The target is DNA topoisomerase 3 from Bacteroidales, possibly just one domain of it.

Target sequence: MKTAIIAEKPSVAREIAGIVGATSKEDGFMHGNGYMVTWAFGHLLTLAMPEEYGFTGFSREHLPIIPPTFKLVPRQVREGKEYKADAGALRQLKIIWHVFDSCDTIIVATDAGREGELIFRLIYTYLNCTKPFQRLWISSLTDKAIKEGLQKLKQGSDYDSLYHAAKTRSEADWLVGYPR

Starting nanobody: QVQLVESGGGLVQPGGSLRLSCAASGSDSFFFPKGWYRQAPGKQRELVAHITSNGRTKYADSVKGRFTISRDNAKNTVYLQMNSLKPEDTAVYYCNEDKNNGDYDSAPSDDAYSSWGQGTQVTVSS

Structure prediction before any mutation:
Amino acid sequence: MKTAIIAEKPSVAREIAGIVGATSKEDGFMHGNGYMVTWAFGHLLTLAMPEEYGFTGFSREHLPIIPPTFKLVPRQVREGKEYKADAGALRQLKIIWHVFDSCDTIIVATDAGREGELIFRLIYTYLNCTKPFQRLWISSLTDKAIKEGLQKLKQGSDYDSLYHAAKTRSEADWLVGYPR
Amino acid sequence: QVQLVESGGGLVQPGGSLRLSCAASGSDSFFFPKGWYRQAPGKQRELVAHITSNGRTKYADSVKGRFTISRDNAKNTVYLQMNSLKPEDTAVYYCNEDKNNGDYDSAPSDDAYSSWGQGTQVTVSS
């Protein structure tokens, strides 16, 4: 049995990896002692722009833009006149895909709260992951807090409402601010 | 907007072989299942073969043992090797990518997130 752990950023992943004995370093994750520990670096995914739904530019004739369902795309960066997927985000998403595929279960160690839950759930949804997950819910990064949290993992489904609230906020912000 | 470009169709005698290719242009195409569908005149489009990002495959019963789907993730390309071709395999073959469904065991029907190529004609006749 292998267990994946995903943290919100590399520094948190490094601390957890040390505690669980996952000390072997690879590009974009650490492993050992039956664990593979990986990380995001903020939001790797974003909501697709209106162009992905067949709308071009911003026009009053298209307002409000209400897509059938919201699409996720990798984080975008501007290159000249166009937007492209952030190469770092794509690379880390492929690493996370590999980690999740290689493991039987996931421990969610993104920051406790709406943003941390959203970061994980967007990745999980985007990658069409079906692996079971549990939530590491801690308020500090001390060795004691992490060790105690790992002994008292929460059911991932207990945080569905938090995820849905964060997702709804993100979609509402898109509708109100995009397009303007 | 992913673009899917099929190639490799043509005219072939019964018992012959063809290899179809489908090149995908999306930068995130790696993550999504690909499939081949076909549509003969007057018939509905039907699944032929499906492959997930990690290589799990599914085939229509009518092509099992004769057709093989594969993918090259480095080239964002999916292939259909068609052997022992029969006249009933005559159809336009379409490549598909589905961003809505990573279910390894099923082909999704949500057309809002499916991308389709223009198709390539396969004709099996003597």

Every structure and outcome here came from computational prediction and assessment of the binding interface, and none was measured.

## Step 1: Ser53→Asp + Gly102→Arg

Per the model, binding after Ser53→Asp + Gly102→Arg (numbered sequentially along the chain) moved sharply downward from the starting design. The binder's Ser53, in CDR2, had rested against the target's Trp97 and hydrogen-bonded to it, while Gly102, in CDR3, only grazed the target's Asn128. The variant had no reliable bound position. A charge beside the tryptophan ring may have been costly, as may replacing a flexible glycine with bulky arginine. The starting design remained the current lead.

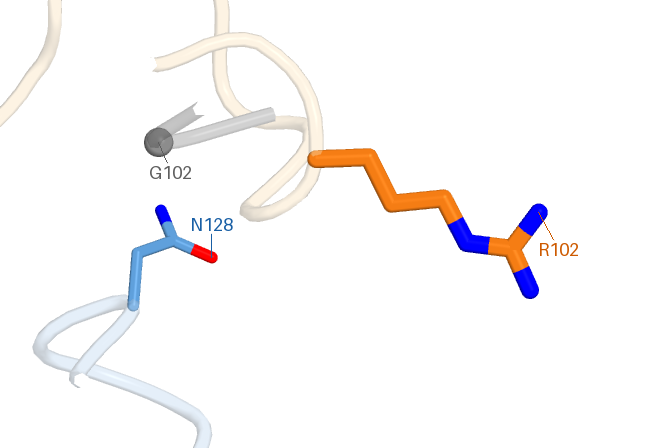
Gly102→Arg near the target's Asn128, with the variant laid onto the earlier design's pose, the old side chain in gray, the new one in orange and the target in blue. These views use one predicted model apiece and draw its polar contacts as dashes; some don't hold up in repeat predictions, and the text doesn't count them.

## Step 2: Asp28→Ser + Phe30→Leu

Variant Asp28→Ser + Phe30→Leu behaved in the prediction as a badly compromised binder and was dropped. In CDR1, Asp28 had touched the target's Pro74 and hydrogen-bonded to its Tyr126, and Phe30 had lain against its Lys94 and Trp97. The variant could not be placed with confidence. Both replacements were smaller, so they may have fallen short of those partners.

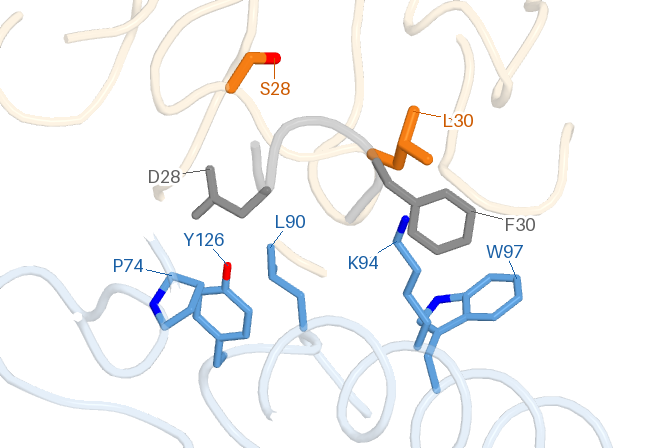
Asp28→Ser + Phe30→Leu laid onto the earlier pose, with the target's Pro74, Lys94, Trp97 and Tyr126.

## Step 3: Phe31→Ile + Lys99→Gln

The Phe31→Ile + Lys99→Gln variant was predicted to bind far worse than the current lead. The binder's Phe31 had nestled among the target's Leu93, Lys94, Trp97, Tyr126 and Leu127, a largely hydrophobic patch on helices. Lys99, in CDR3, had no consistent partner. No convincing complex emerged, perhaps because branched isoleucine could not fill the space of a flat ring. Neither change was kept.

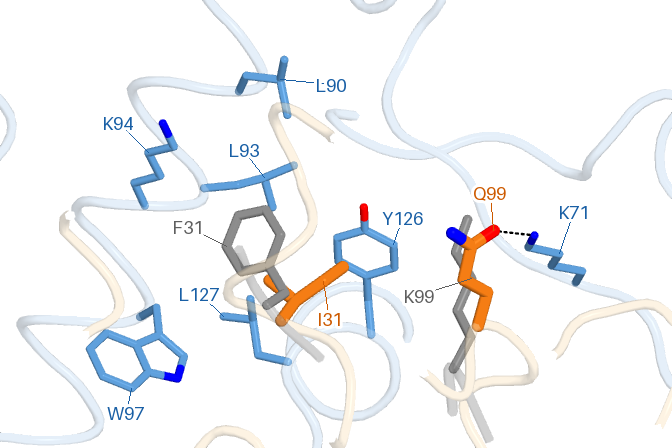
Phe31→Ile + Lys99→Gln with the target's Lys71, Leu93, Trp97, Tyr126 and Leu127.

## Step 4: Asp28→Glu + Tyr113→Phe

Predicted binding after Asp28→Glu + Tyr113→Phe was stronger, and this variant became the current lead. Glu28, one carbon longer than aspartate, kept the contact with the target's Pro74 and the hydrogen bond to Tyr126, though it no longer packed against that tyrosine.

In CDR3, Tyr113 had hydrogen-bonded to the target's loop at Thr69 and Phe70. Lacking the hydroxyl, Phe113 gave up those bonds and settled against the target's Glu52 and Tyr53 while staying on Lys71. The binder's Asn100 also gained a hydrogen bond to Lys71. The less polar ring may have found a better seat, but the gain belonged to the pair of changes.

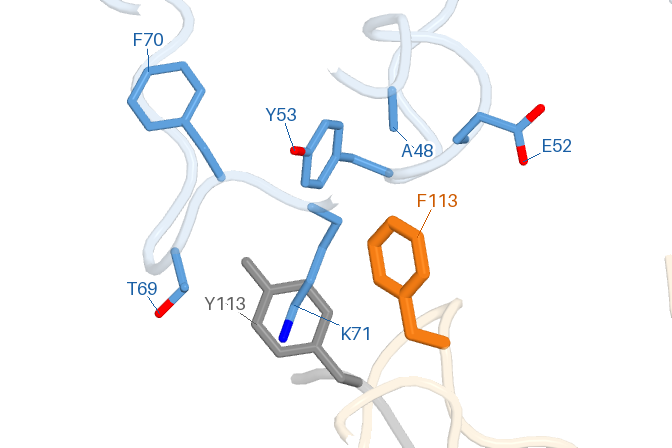
Tyr113→Phe with the target's Glu52, Tyr53, Thr69, Phe70 and Lys71.

## Step 5: Lys99→Gln + Ala112→Pro

With Lys99→Gln + Ala112→Pro, modelled binding moved downward, so the current lead stood. In CDR3, Pro112 touched the target's Tyr53 as alanine had, and the backbone of Gln99 hydrogen-bonded to the target's Lys71. However, the binder's Asn100 lost its bond to Lys71, and Phe31 came away from the target's Trp97. Proline restricts the backbone and may have shifted the loop unfavorably.

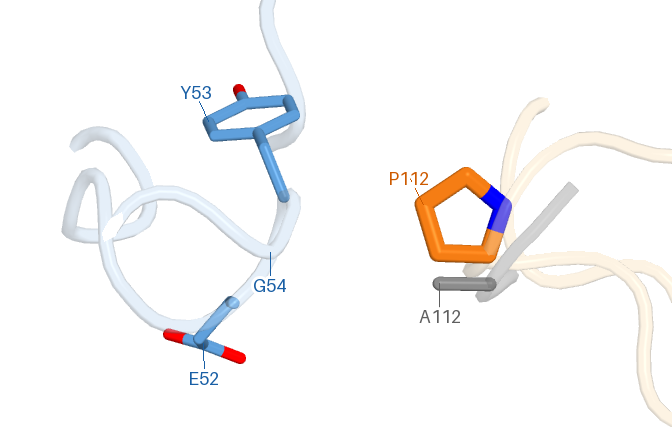
Ala112→Pro with the target's Glu52, Tyr53 and Gly54.

## Step 6: Lys99→Gln + Tyr104→Ile

Variant Lys99→Gln + Tyr104→Ile was modelled as a much poorer binder and was set aside. Neither tyrosine nor isoleucine at CDR3 position 104 made lasting contact with the target. Gln99 took over from Asn100 in hydrogen-bonding to the target's Lys71, and Phe113 lost touch with the target's Glu52. These modest shifts did not explain so large a drop.

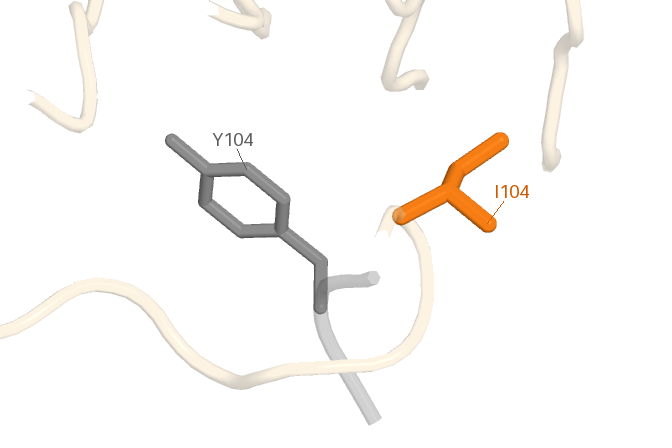
Tyr104→Ile, with the old binder laid onto the new pose and no target residue close enough to draw.

## Step 7: Ser27→Gly + Phe31→Trp

The Ser27→Gly + Phe31→Trp variant was expected to bind far worse, leaving the current lead in place. In CDR1, Ser27 had only brushed the target's Ala85 and Leu90, whereas Phe31 had occupied the hydrophobic patch. The model found no dependable arrangement for the variant. Tryptophan may have been too large for the site, or glycine may have loosened the loop.

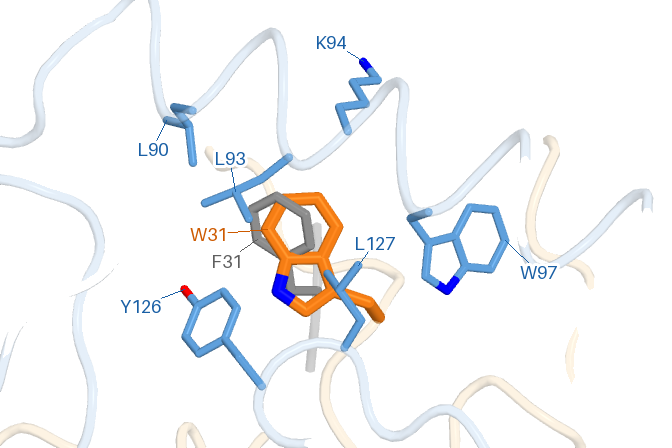
Phe31→Trp with the target's Leu90, Leu93, Trp97, Tyr126 and Leu127.

## Step 8: Phe31→Leu + Phe32→Met

Computed binding after Phe31→Leu + Phe32→Met was much weaker, and the pair was discarded. Both of the binder's rings had touched the target's Tyr126, and without them its placement became uncertain. Leucine and methionine are also hydrophobic, which suggested that this stretch of CDR1 needed a particular shape as well as a greasy surface.

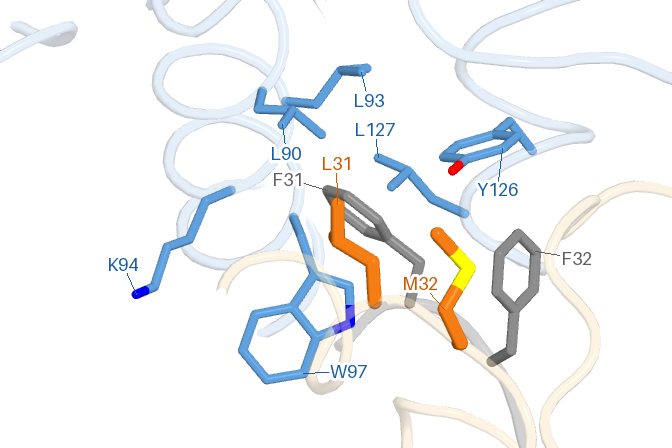
Phe31→Leu + Phe32→Met with the target's Leu93, Lys94, Trp97, Tyr126 and Leu127.

## Step 9: Phe31→Ile + Arg56→Val

Per the model, binding after Phe31→Ile + Arg56→Val fell far below that of the current lead, which was retained. Arg56, in CDR2, had made only glancing contact with the target's Thr130. As in step 3, a variant carrying Ile31 had no trustworthy bound structure. Seeing this with a different companion change cast more suspicion on the loss of the ring.

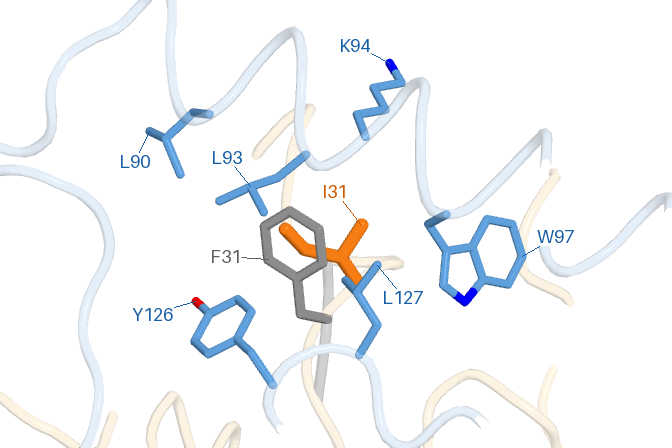
Phe31→Ile with the target's Leu93, Lys94, Trp97, Tyr126 and Leu127.

## Step 10: Ser27→Ile + Phe113→Asp

Variant Ser27→Ile + Phe113→Asp came out of the prediction as a severely weakened binder and went no further. Ser27 had sat at the rim of the interface, while Phe113 had pressed against the target's Glu52, Tyr53 and Lys71. The new contacts could not be established. Aspartate plausibly sacrificed the ring's packing and brought a repelling charge near Glu52, although isoleucine could also have crowded the rim.

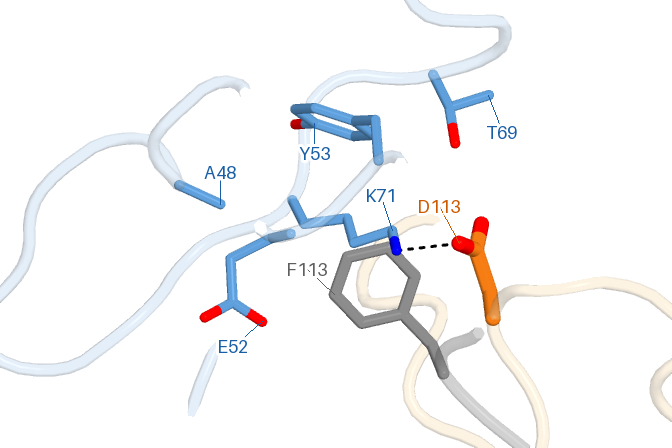
Phe113→Asp with the target's Glu52, Tyr53, Thr69 and Lys71.

## Step 11: Phe31→Trp + Asn101→Tyr

The Phe31→Trp + Asn101→Tyr variant bound far worse in the model and was not kept. Phe31 had filled its usual patch, and Asn101, in CDR3, had leaned on the target's Asn128. No clear binding mode appeared. Both changes added bulk where the proteins already met, so crowding at either site was a reasonable explanation.

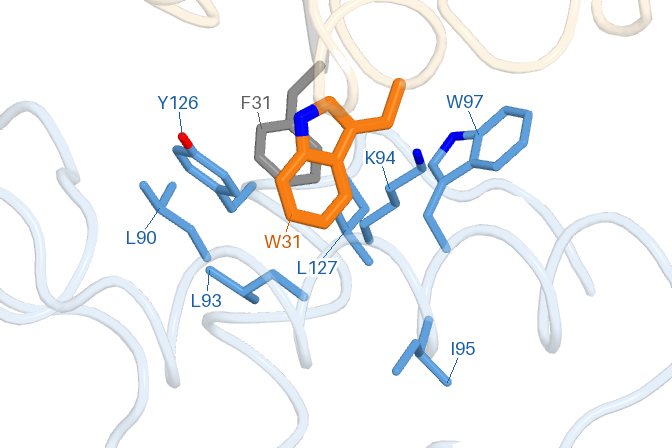
Phe31→Trp with the target's Leu93, Lys94, Ile95, Trp97 and Tyr126.

## Step 12: Glu28→Arg + Phe113→Leu

Binding after Glu28→Arg + Phe113→Leu was predicted to be far weaker, and the current lead held. Glu28 had touched the target's Pro74 and hydrogen-bonded to its Tyr126, while Phe113 had sat by its Tyr53 and Lys71. The variant's position was unresolved. Arginine reversed the charge and could not accept a hydrogen bond as glutamate's side chain did, and leucine offered no flat aromatic face. Either could have mattered.

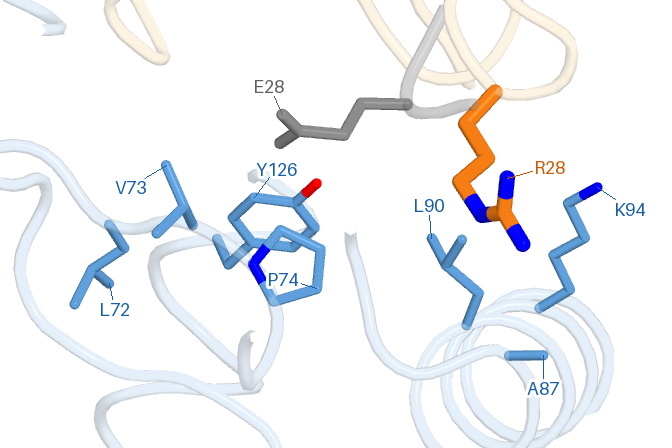
Glu28→Arg laid onto the earlier pose, with the target's Pro74, Leu90, Lys94 and Tyr126.

## Step 13: Phe30→Trp + Phe32→Thr

After Phe30→Trp + Phe32→Thr, computed binding dropped steeply, and both changes were left behind. The binder's Phe30 had rested on the target's Lys94 and Trp97, and Phe32 on its Tyr126. The model could not seat the variant reliably. Enlarging one ring while trading the other for a small, branched residue may have distorted CDR1 on either side of Phe31.

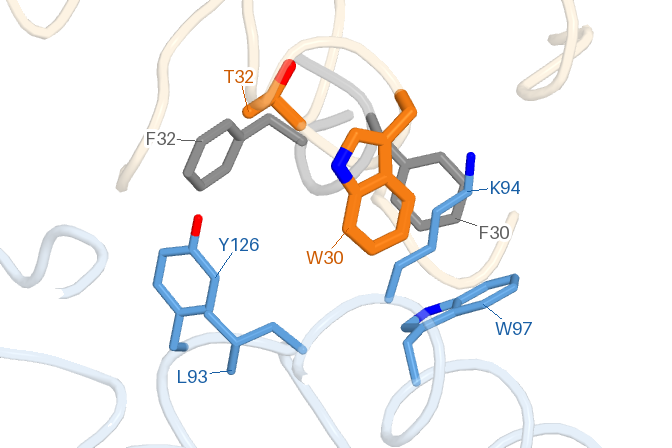
Phe30→Trp + Phe32→Thr with the target's Leu93, Lys94, Trp97 and Tyr126.

## Step 14: Phe32→His + Lys99→Gln

Variant Phe32→His + Lys99→Gln behaved as an improved binder in the model and became the current lead. His32 kept a flat ring, now smaller and more polar, against the target's Tyr126. Gln99 both lay against the target's Lys71 and hydrogen-bonded to it, and the binder's Pro33 gained contact with the target's Asn128. Meanwhile, the binder's Phe31, Asn100 and Phe113 let go of the target's Trp97, Lys71 and Glu52, respectively.

Those same losses had appeared across steps 5 and 6, so they were unlikely to explain those setbacks alone. Removing a positive charge near Lys71 made chemical sense, yet Gln99 had also been part of three poorer variants. Any benefit from it apparently depended on the accompanying change.

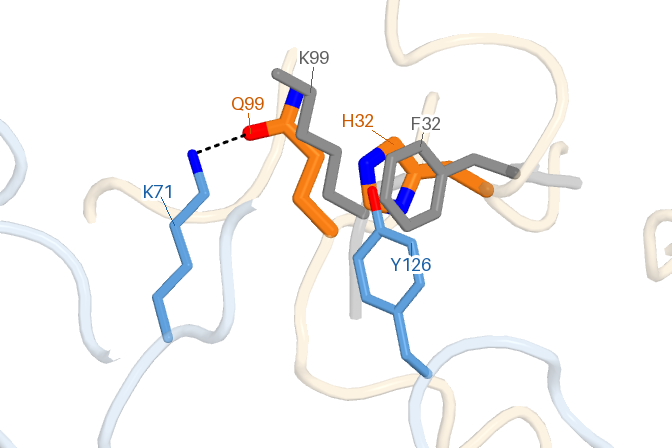
Phe32→His + Lys99→Gln with the target's Lys71 and Tyr126.

## Step 15: Phe31→Leu + Phe113→Ile

The Phe31→Leu + Phe113→Ile variant was predicted to bind much worse than the current lead and was rejected. Phe31 had still been touching the target's Leu93, Lys94, Tyr126 and Leu127, and Phe113 had spanned its Tyr53, Thr69, Phe70 and Lys71. With both rings replaced by branched side chains, no credible complex formed, possibly because CDR1 and CDR3 each lost an anchor.

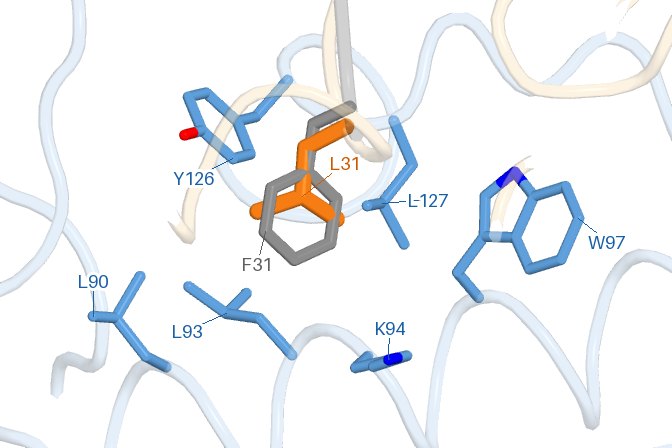
Phe31→Leu with the target's Leu93, Lys94, Trp97, Tyr126 and Leu127.

## Step 16: Pro33→Ile + Asp110→Glu

Modelled binding after Pro33→Ile + Asp110→Glu was stronger, and both changes were kept. In CDR1, Ile33 touched the target's Asn128 as proline had. In CDR3, Asp110 had lacked a regular partner, but the longer Glu110 reached the target's Pro68. The binder's Asn54 gained a hydrogen bond to the backbone of the target's Leu127, while His32 left the target's Tyr126. Extra reach at position 110 and a freer backbone at 33 may both have helped.

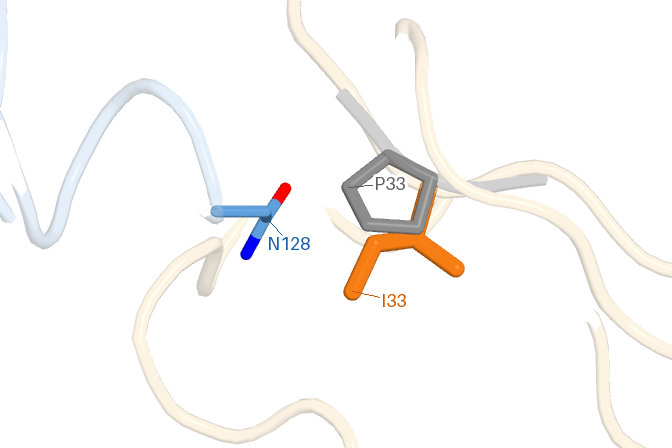
Pro33→Ile with the target's Asn128.

## The final design

The step 16 variant was the best overall, with a confidently modelled interface and far better predicted binding than the start. It carried Asp28→Glu + Phe32→His + Pro33→Ile + Lys99→Gln + Asp110→Glu + Tyr113→Phe.

Final sequence: QVQLVESGGGLVQPGGSLRLSCAASGSESFFHIKGWYRQAPGKQRELVAHITSNGRTKYADSVKGRFTISRDNAKNTVYLQMNSLKPEDTAVYYCNEDQNNGDYDSAPSEDAFSSWGQGTQVTVSS

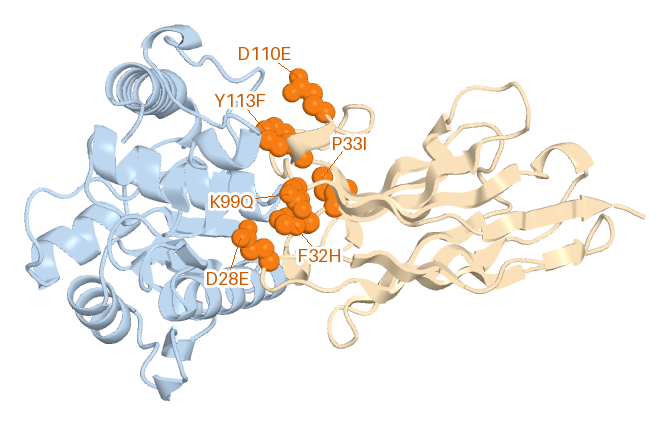
The whole final complex, with the target in pale blue, the binder in pale orange and side chains that differ from the start as orange spheres.

## What this target wants from a binder

The predictions favored phenylalanine at binder positions 30, 31 and 113. In the final design, Phe30 covered the target's Lys94 and Trp97, Phe31 sat among its Leu93, Lys94, Tyr126 and Leu127, and Phe113 lay against its Tyr53, Thr69 and Lys71.

Around those rings, the favored design used neutral polar residues for hydrogen bonds: Ser53 to the target's Trp97, Asn54 to its backbone at Leu127 and Asn128, Gln99 to its Lys71, and Asn101 to its Tyr126 backbone and Asn128. Glutamates at binder positions 28 and 110 reached the target's Pro74 and Pro68, although Glu28 no longer hydrogen-bonded to Tyr126. Histidine at 32 and isoleucine at 33 each came with a predicted gain.

Since changes always came in pairs, no single position was tested alone. The strongest warning was against replacing the binder's Phe31, where isoleucine, leucine and tryptophan each accompanied a large predicted loss twice. The predictions also disfavored variants with a non-aromatic residue at 32 or 113. On thinner evidence, they argued against resizing Phe30, putting serine or arginine at 28, placing a negative charge at 53, or adding bulk at 101.